# Nanobody design against the molybdopterin synthase sulfur carrier subunit

Target, the molybdopterin synthase sulfur carrier subunit from Pseudomonadota: MVTLLYFASLRESLACSREQVALPSGSPTVAALLEQLRSRDARWSEAFAPGKNFRIAVNQQMANATTALKTGDEIAFFPPVTGG

Starting nanobody, numbered sequentially along the chain: QVQLVESGGGLAKPGGSLRLSCVATGTDFPIDFMGWYRQAPGKDRELVAEISIDRSTTYADSVKGRFTISRDDAKNAVYLQMSDLKSEDTAVYYCNIPIFIADGHFLGYRRYWGQGTRVTVSS

Backbone model:
Amino acid sequence: MVTLLYFASLRESLACSREQVALPSGSPTVAALLEQLRSRDARWSEAFAPGKNFRIAVNQQMANATTALKTGDEIAFFPPVTGG
Amino acid sequence: QVQLVESGGGLAKPGGSLRLSCVATGTDFPIDFMGWYRQAPGKDRELVAEISIDRSTTYADSVKGRFTISRDDAKNAVYLQMSDLKSEDTAVYYCNIPIFIADGHFLGYRRYWGQGTRVTVSS
């Protein structure tokens, strides 16, 4: 199980702020998790579409599609916003 | 800079009640999540409760039905009403805010912690 946090406009568009999800067996990555989230429905597919420039952190460290995930990880998703 | 100040800890008897408070300062932006963690002697820090800005809540199974989290956005405060206290609730309780900061090219996410407030439940 991993914990997912959705910040700001992502939380609003998904109508979800926090959840726990099971990881698929094997050695899952952020990419595998994103595929799982996209498969839920159109809302999730649009929010995490490949053309979207959202940001991801794993255990408080910035991450990318190849970052490995394990049980107990915390993954935070941020919309494509910057302060400057 | 973000600062968190907890209060309301202390000594309680089993079945008693305490109310923890935490005030956040140094933020110019909405706080998506506010929460309470605890660390008992010899154990890992664990989530107790968390409340999002949209008021959805998460509770550890061990505290469901006994603890209530709430927030006051005008004061940037989060509260934990603890009822029916048990000896297993003895711990240092930490206020926590996971904040994303978009400052130049950084930082998706950082958790800020208070100094902790001790709760002791003694038979």

All structures and effects described here are predictions, and none rests on a binding measurement.

Candidate 1. E50N/F100L changed the binder's Glu50 in CDR2, which formed a salt bridge with target Arg18, and Phe100 in CDR3, which lay against target Phe7 and Phe78. The verdict was a predicted loss, so the starting design remained the baseline. No reliable pose emerged. Removing the charge pair or the aromatic ring could each have been responsible.

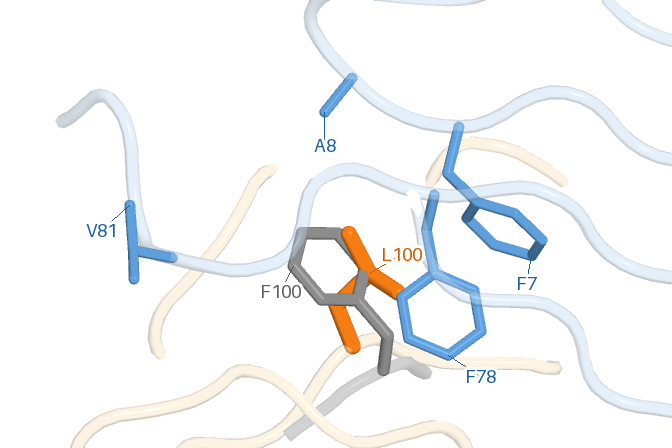
F100L near target Phe7, Ala8, Phe78 and Val81, with the old side chain gray, the new one orange and target residues blue. Each close-up shows one of several predicted models, with close polar atoms joined by dashes; only those that persist from model to model count as bonds in the text.

Candidate 2. S52G removed a CDR2 side chain that only grazed target Ser17. Interaction with the target was predicted to be disfavoured, and the mutation was dropped. The variant could not be placed with confidence. So light a contact hardly explains this, though glycine may have loosened the loop.

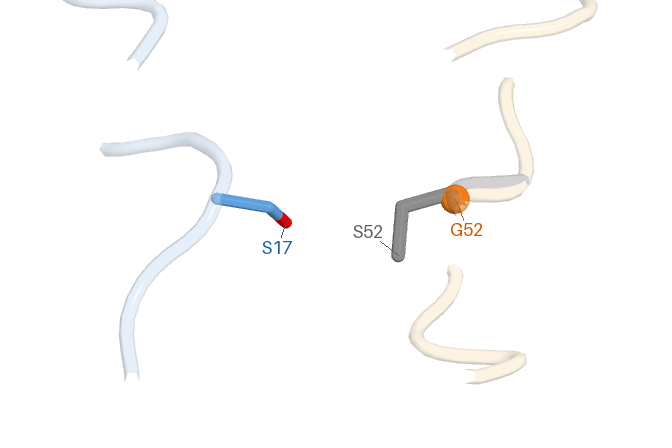
S52G beside target Ser17, with the variant overlaid on the baseline pose.

Candidate 3. Y109W enlarged a CDR3 residue that rested on target Phe7, Ala57, Gln60, Glu74, Ala76 and Phe78 and hydrogen-bonded to Glu74. Of the two designs, the baseline was the better predicted binder by far. The variant had no dependable pose, suggesting that this site fitted tyrosine too closely to accept an indole.

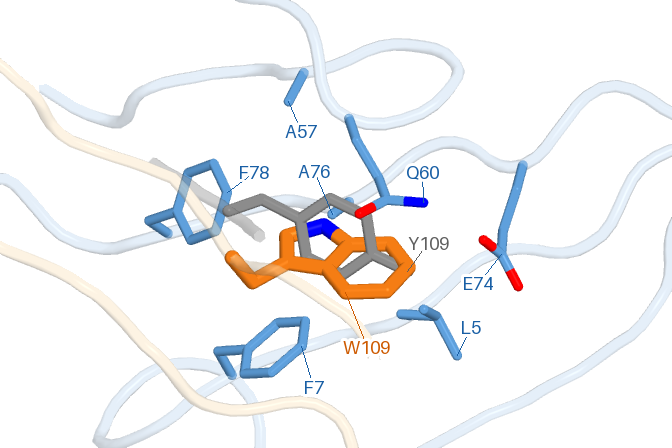
Y109W among target Leu5, Phe7, Ala57, Gln60, Glu74, Ala76 and Phe78.

Candidate 4. I101K put a charge at a CDR3 position with no lasting target contact. With it in place, the binder was predicted to outperform the baseline, and it became the new baseline. Lys101 made no consistent contact either, leaving the gain unexplained. Lysine may simply have suited an exposed loop position better.

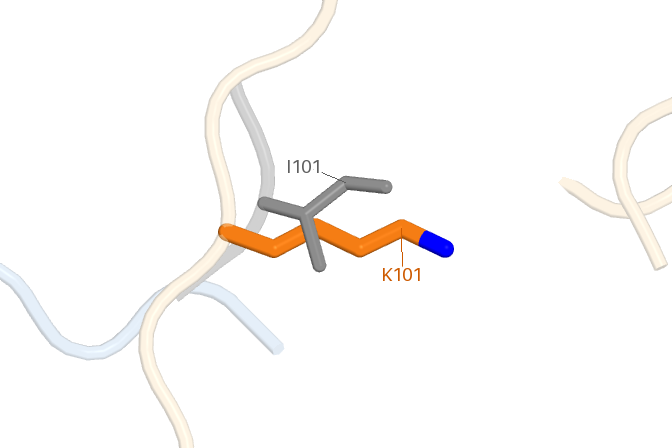
I101K, with no target residue near enough to draw.

Candidate 5. S52I/A102E replaced Ser52, now hydrogen-bonded to target Ser17, and Ala102 in CDR3, which brushed the target's tail from Val81 to Gly84. Against the baseline, the pair likely lost heavily on binding. Ile52 met target Arg11 and Ser17, while Glu102 formed a salt bridge with target Arg55 and touched Val81. However, binder Ser56 lost its hydrogen bond to target Ser17, and binder Phe100 left target Phe7. The new contacts apparently could not make up for that disruption.

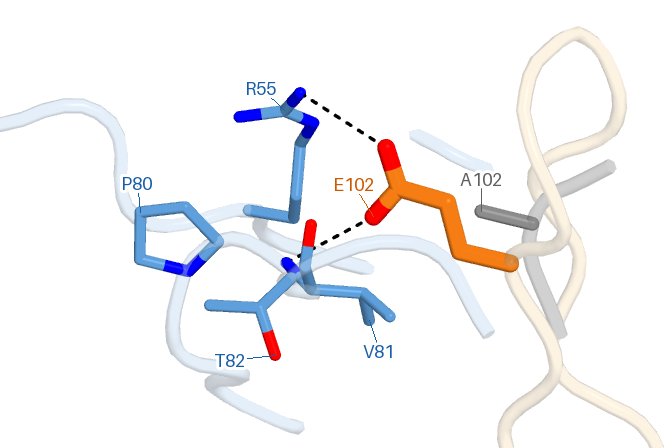
A102E near target Arg55, Pro80, Val81 and Thr82.

Candidate 6. Y109F/R111G removed the Tyr109 hydroxyl, which bonded to target Glu74, and the side chain of Arg111 in CDR3. That arginine formed a salt bridge with Glu74, leaned on target Gln60 and bonded to it through its backbone. The verdict was a large predicted loss, with no trustworthy pose. Stripping both polar partners from Glu74 was a plausible cause, though their shares could not be separated.

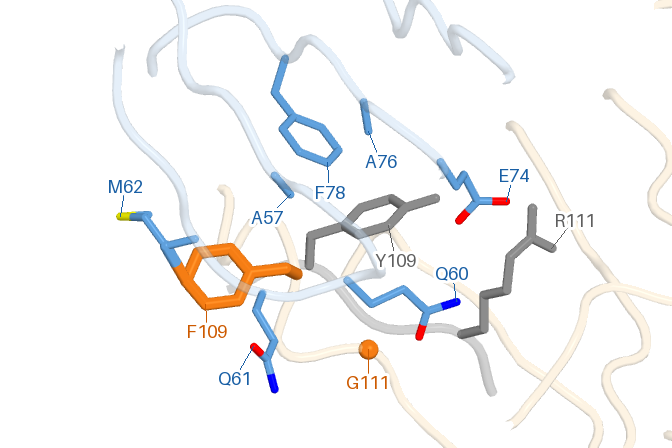
Y109F/R111G near target Ala57, Gln60, Glu74, Ala76 and Phe78.

Candidate 7. F29L/P98I changed Phe29 in CDR1, which lay on target Gly83 and Gly84, and Pro98 in CDR3, which lay on target Phe7. Interaction was predicted to be essentially unaffected, and the baseline stood. Leu29 let go of the target, Ile98 still met Phe7, and binder Phe100 reached target Ala8. Binder Asp32 and Arg111 lost their hydrogen bonds to target Ala8 and Gln60, respectively. Gains and losses may have cancelled.

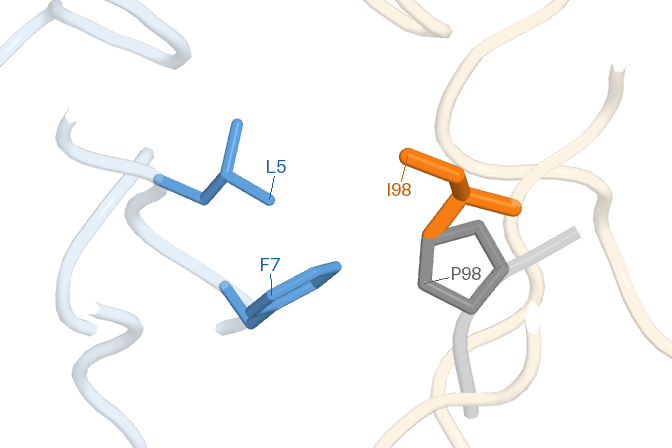
P98I beside target Leu5 and Phe7.

Candidate 8. F106Y/L107P altered CDR3 at Phe106, which had no stable target contact, and Leu107, which rested against target Arg55 and Met62. Of the two designs, the better predicted binder was the variant, and both mutations were carried forward. Neither new residue held a target contact. Proline may have stiffened the loop, or tyrosine may have tolerated exposure better, but neither was tested alone.

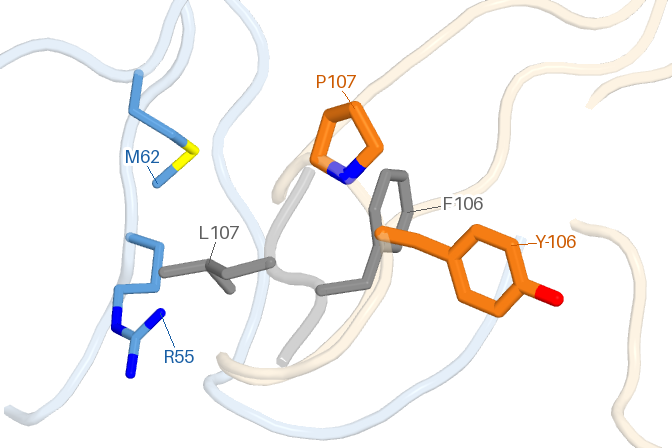
F106Y/L107P near target Arg55 and Met62.

Candidate 9. F100V/D103N changed Phe100, which now spanned target Phe7, Phe78, Pro79 and the tail, with a backbone hydrogen bond to Gly83, and Asp103 in CDR3, which skimmed target Arg55. The binder was predicted to underperform the baseline badly. Val100 kept only Phe7 and Phe78, Asn103 held no contact, and binder Asp32 lost target Gly84. Valine's shorter reach was a likely factor, though the missing charge could also have mattered.

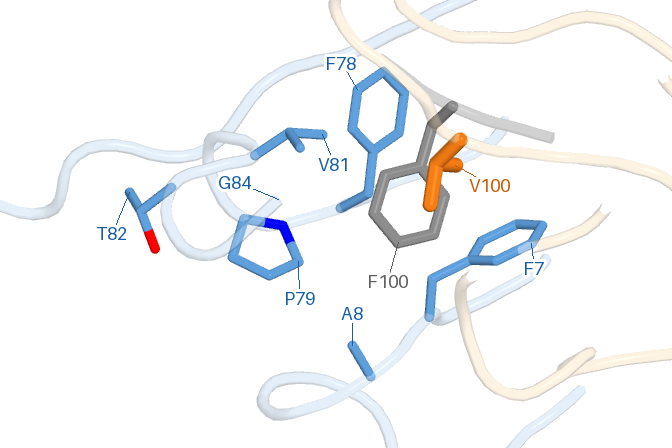
F100V near target Phe7, Ala8, Phe78, Pro79 and the tail.

Candidate 10. K101I restored isoleucine where Lys101 lightly touched target Val81 and Thr82. Against the baseline, it likely lost on binding by a wide margin. Ile101 made no persistent contact, and binder Phe29 and Asp32 lost contacts with the target's terminal glycines. Together with candidate 4, this supported a preference for lysine, probably through an indirect effect on the loop.

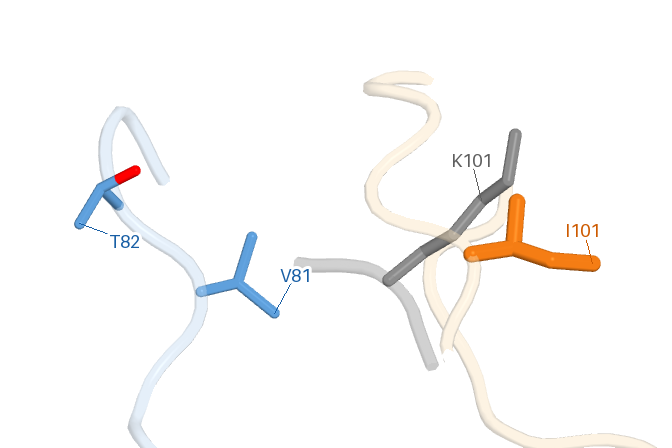
K101I near target Val81 and Thr82.

Candidate 11. S52A/G108Y changed Ser52, at the fringe of target Arg11 and Ser17, and Gly108 in CDR3, at the fringe of target Met62 and Phe78. The verdict was a large predicted loss. Ala52 settled against Arg11, while Tyr108 added no firm contact. Binder Tyr37 and Leu47 reached target Arg18, but binder Phe33 left target Leu5, and binder Ser56 lost its bond to target Ser17. Either mutation might have upset the fit.

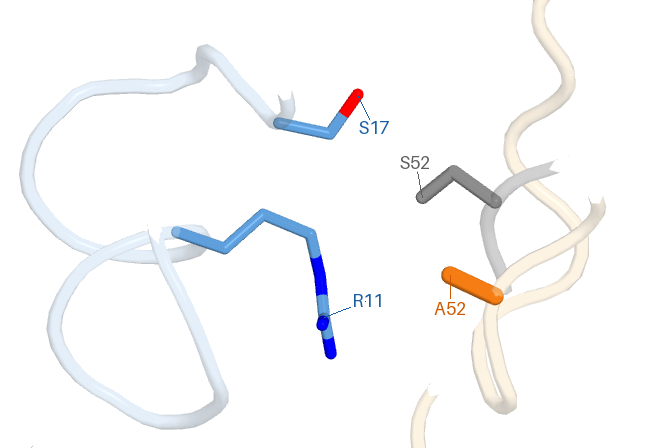
S52A beside target Arg11 and Ser17.

Candidate 12. G108Y/Y109K replaced the same lightly engaged glycine along with Tyr109, whose ring covered target Phe7, Ala57, Gln60, Ala76 and Phe78. Interaction was predicted to be strongly disfavoured. No credible pose was found. Lysine probably filled this largely nonpolar site poorly, although Tyr108 had also featured in the previous loss.

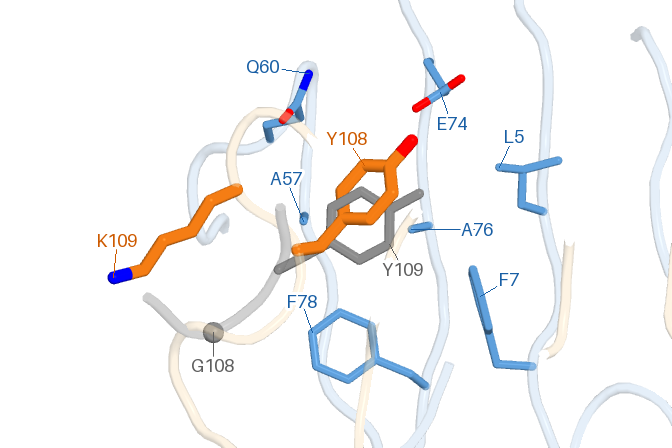
G108Y/Y109K overlaid on the baseline pose, near target Phe7, Ala57, Gln60, Ala76 and Phe78.

Candidate 13. A102G/R111Y changed Ala102, which sat against target Pro80 and Val81, and Arg111, the partner of target Gln60 and Glu74. Of the two designs, the baseline was predicted to bind far better. The variant's pose was uncertain. As in candidate 6, Glu74 was denied its salt bridge partner, but a more flexible CDR3 could also have contributed.

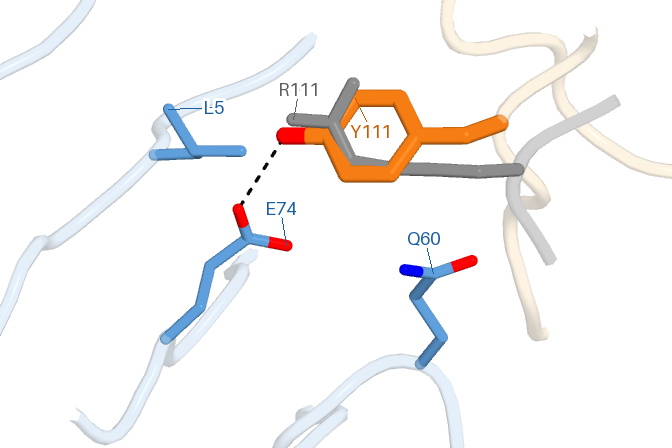
R111Y near target Leu5, Gln60 and Glu74.

Candidate 14. F100T shrank the ring that stretched from target Phe7 and Phe78 across Pro79 and the tail. With it in place, the binder was predicted to underperform the baseline. Thr100 retained only Phe7 and Phe78, and binder Phe29 and Asp32 lost contacts with the terminal glycines. Binder Tyr109 regained its bond to target Glu74, evidently without compensating. This single mutation suggested that position 100 needed a large hydrophobic surface, consistent with the leucine and valine variants.

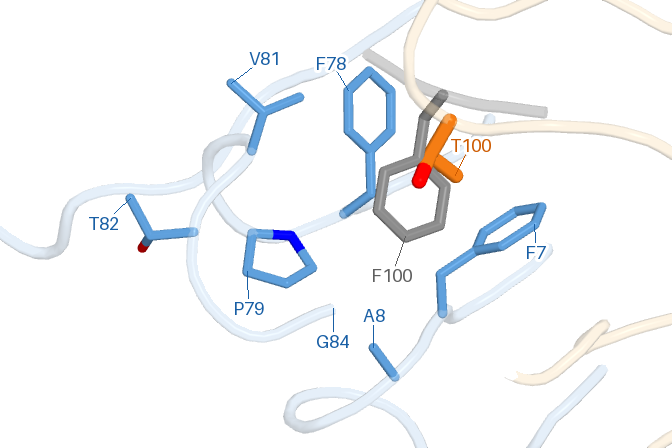
F100T near target Phe7, Ala8, Phe78, Pro79 and the tail.

Candidate 15. F29R/R110S replaced Phe29, which lay along target Thr82, Gly83 and Gly84, and Arg110 in CDR3, which just reached target Gln60. Against the baseline, the pair likely won on binding, and both were kept. Ser110 hydrogen-bonded to Gln60, Arg29 grazed target Ala8, and binder Phe100 gained contact with Ala8. The short polar serine may have suited Gln60 better, though it was not tested alone. Backbone bonds to target Gly83 and Gly84 disappeared, suggesting that holding the tail's tip was optional.

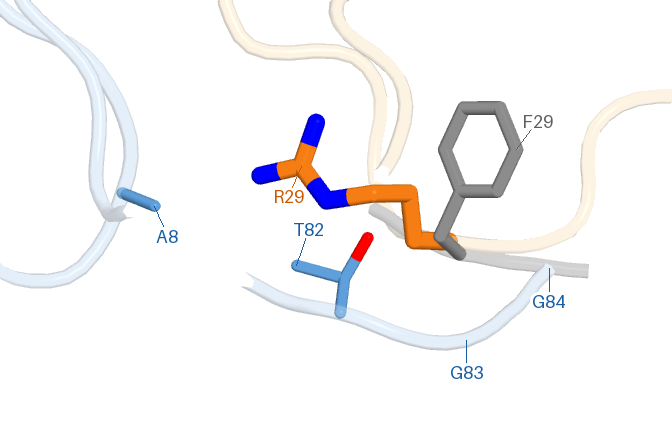
F29R near target Ala8, Thr82, Gly83 and Gly84.

Candidate 16. R55G removed the binder's own Arg55, a CDR2 side chain with no regular target contact. The predicted verdict was neutral, and the arginine stayed. Gly55 made no contact either, as might be expected of a position outside the interface.

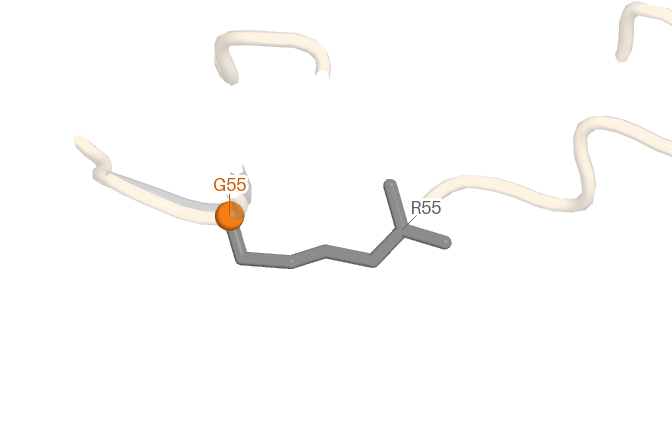
Binder R55G, with no target residue within drawing range.

Candidate 17. D103N/S110P changed Asp103, now in a salt bridge with target Arg55, and Ser110, hydrogen-bonded to target Gln60. Interaction was predicted to be sharply disfavoured, and no convincing pose remained. Asparagine lacks the charge, while proline lacks the hydroxyl and constrains the backbone, so either could have been at fault.

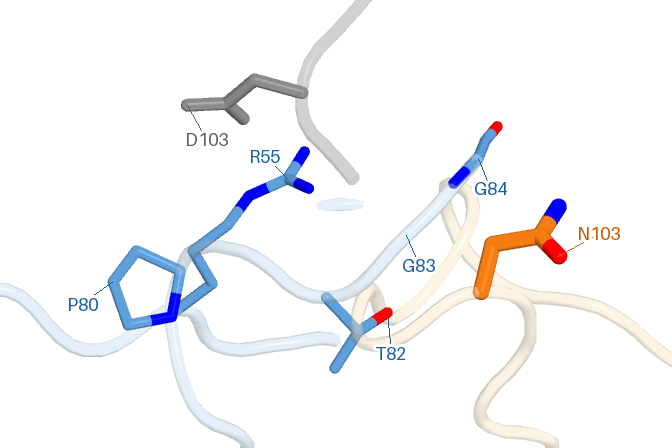
D103N overlaid on the baseline pose, near target Arg55, Pro80 and the tail.

Candidate 18. P98I, this time alone, replaced the proline resting on target Phe7. Of the two designs, the baseline was much the better predicted binder. Ile98 still touched Phe7, but the pose shifted. Binder Asp54 gained a salt bridge to target Arg11, while binder Asp32, Ser52 and Ile53 lost their links to target Ala8, Ser17 and Arg11, respectively. Given the tie in candidate 7, tolerance for isoleucine seemed to depend on the surrounding sequence.

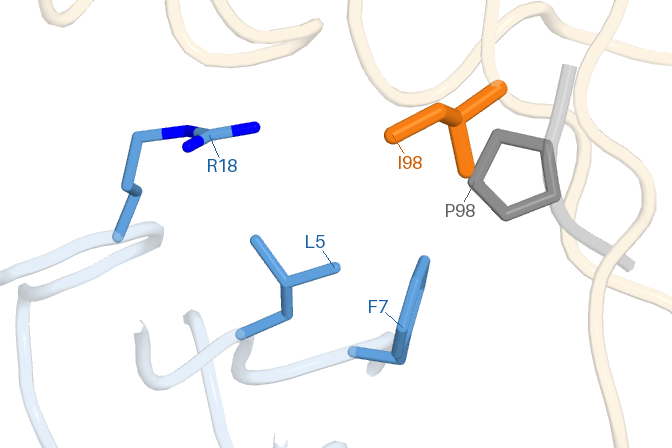
P98I near target Leu5, Phe7 and Arg18.

Candidate 19. R29Y/R55G changed binder Arg29, in glancing contact with target Ala8, and the unengaged binder Arg55. The variant was predicted to fall far short of the baseline. Neither new residue held the target, and binder Phe100, Asp103 and Ser110 lost their links to target Ala8, Arg55 and Gln60, respectively. Because R55G alone had been neutral, R29Y was the likelier cause, presumably acting indirectly.

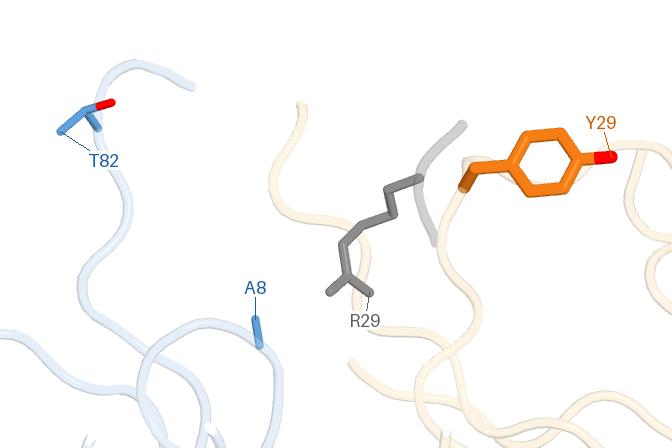
R29Y near target Ala8 and Thr82.

The best design overall was candidate 15, carrying F29R/I101K/F106Y/L107P/R110S. It had a confidently modelled interface and was predicted to bind far better than the starting nanobody.

Final sequence: QVQLVESGGGLAKPGGSLRLSCVATGTDRPIDFMGWYRQAPGKDRELVAEISIDRSTTYADSVKGRFTISRDDAKNAVYLQMSDLKSEDTAVYYCNIPIFKADGHYPGYSRYWGQGTRVTVSS

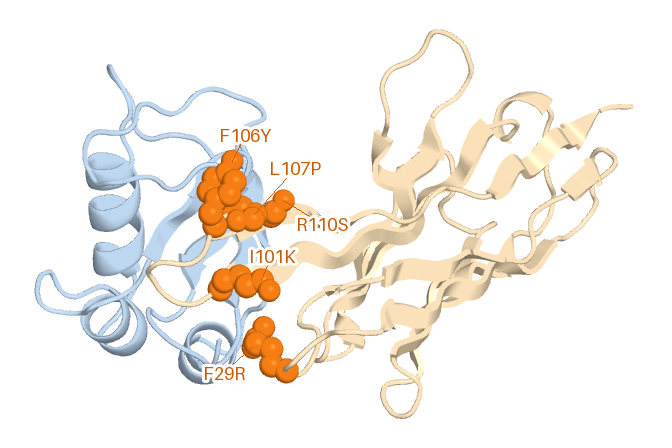
The final complex, with the target pale blue, the binder pale orange and side chains that differ from the start as orange spheres.

The predictions favoured a hydrophobic core centred on target Phe7, covered by binder Phe33, Pro98, Phe100 and Tyr109, with the last two also covering target Phe78. Position 100 called for a large aromatic side chain, 109 for tyrosine, and 98 was safest as proline.

Around that core, the favoured design paired binder Asp32, Glu50 and Asp103 with target Arg11, Arg18 and Arg55, respectively, and binder Arg111 with target Glu74. Small hydroxyl side chains supplied hydrogen bonds, from binder Ser52 and Ser56 to target Ser17 and from binder Ser110 to target Gln60. Much of this polar evidence came from paired mutations or modelled contacts alone. Lys101, whose backbone bonded to target Arg55 in the final model, was preferred over isoleucine, and Arg29 and the Tyr106/Pro107 pair were worth keeping despite little direct contact.

The predictions argued against shrinking Phe100, replacing Tyr109 or Ser52, removing the paired charges, adding bulk at 108, and accepting new peripheral contacts at the expense of established ones.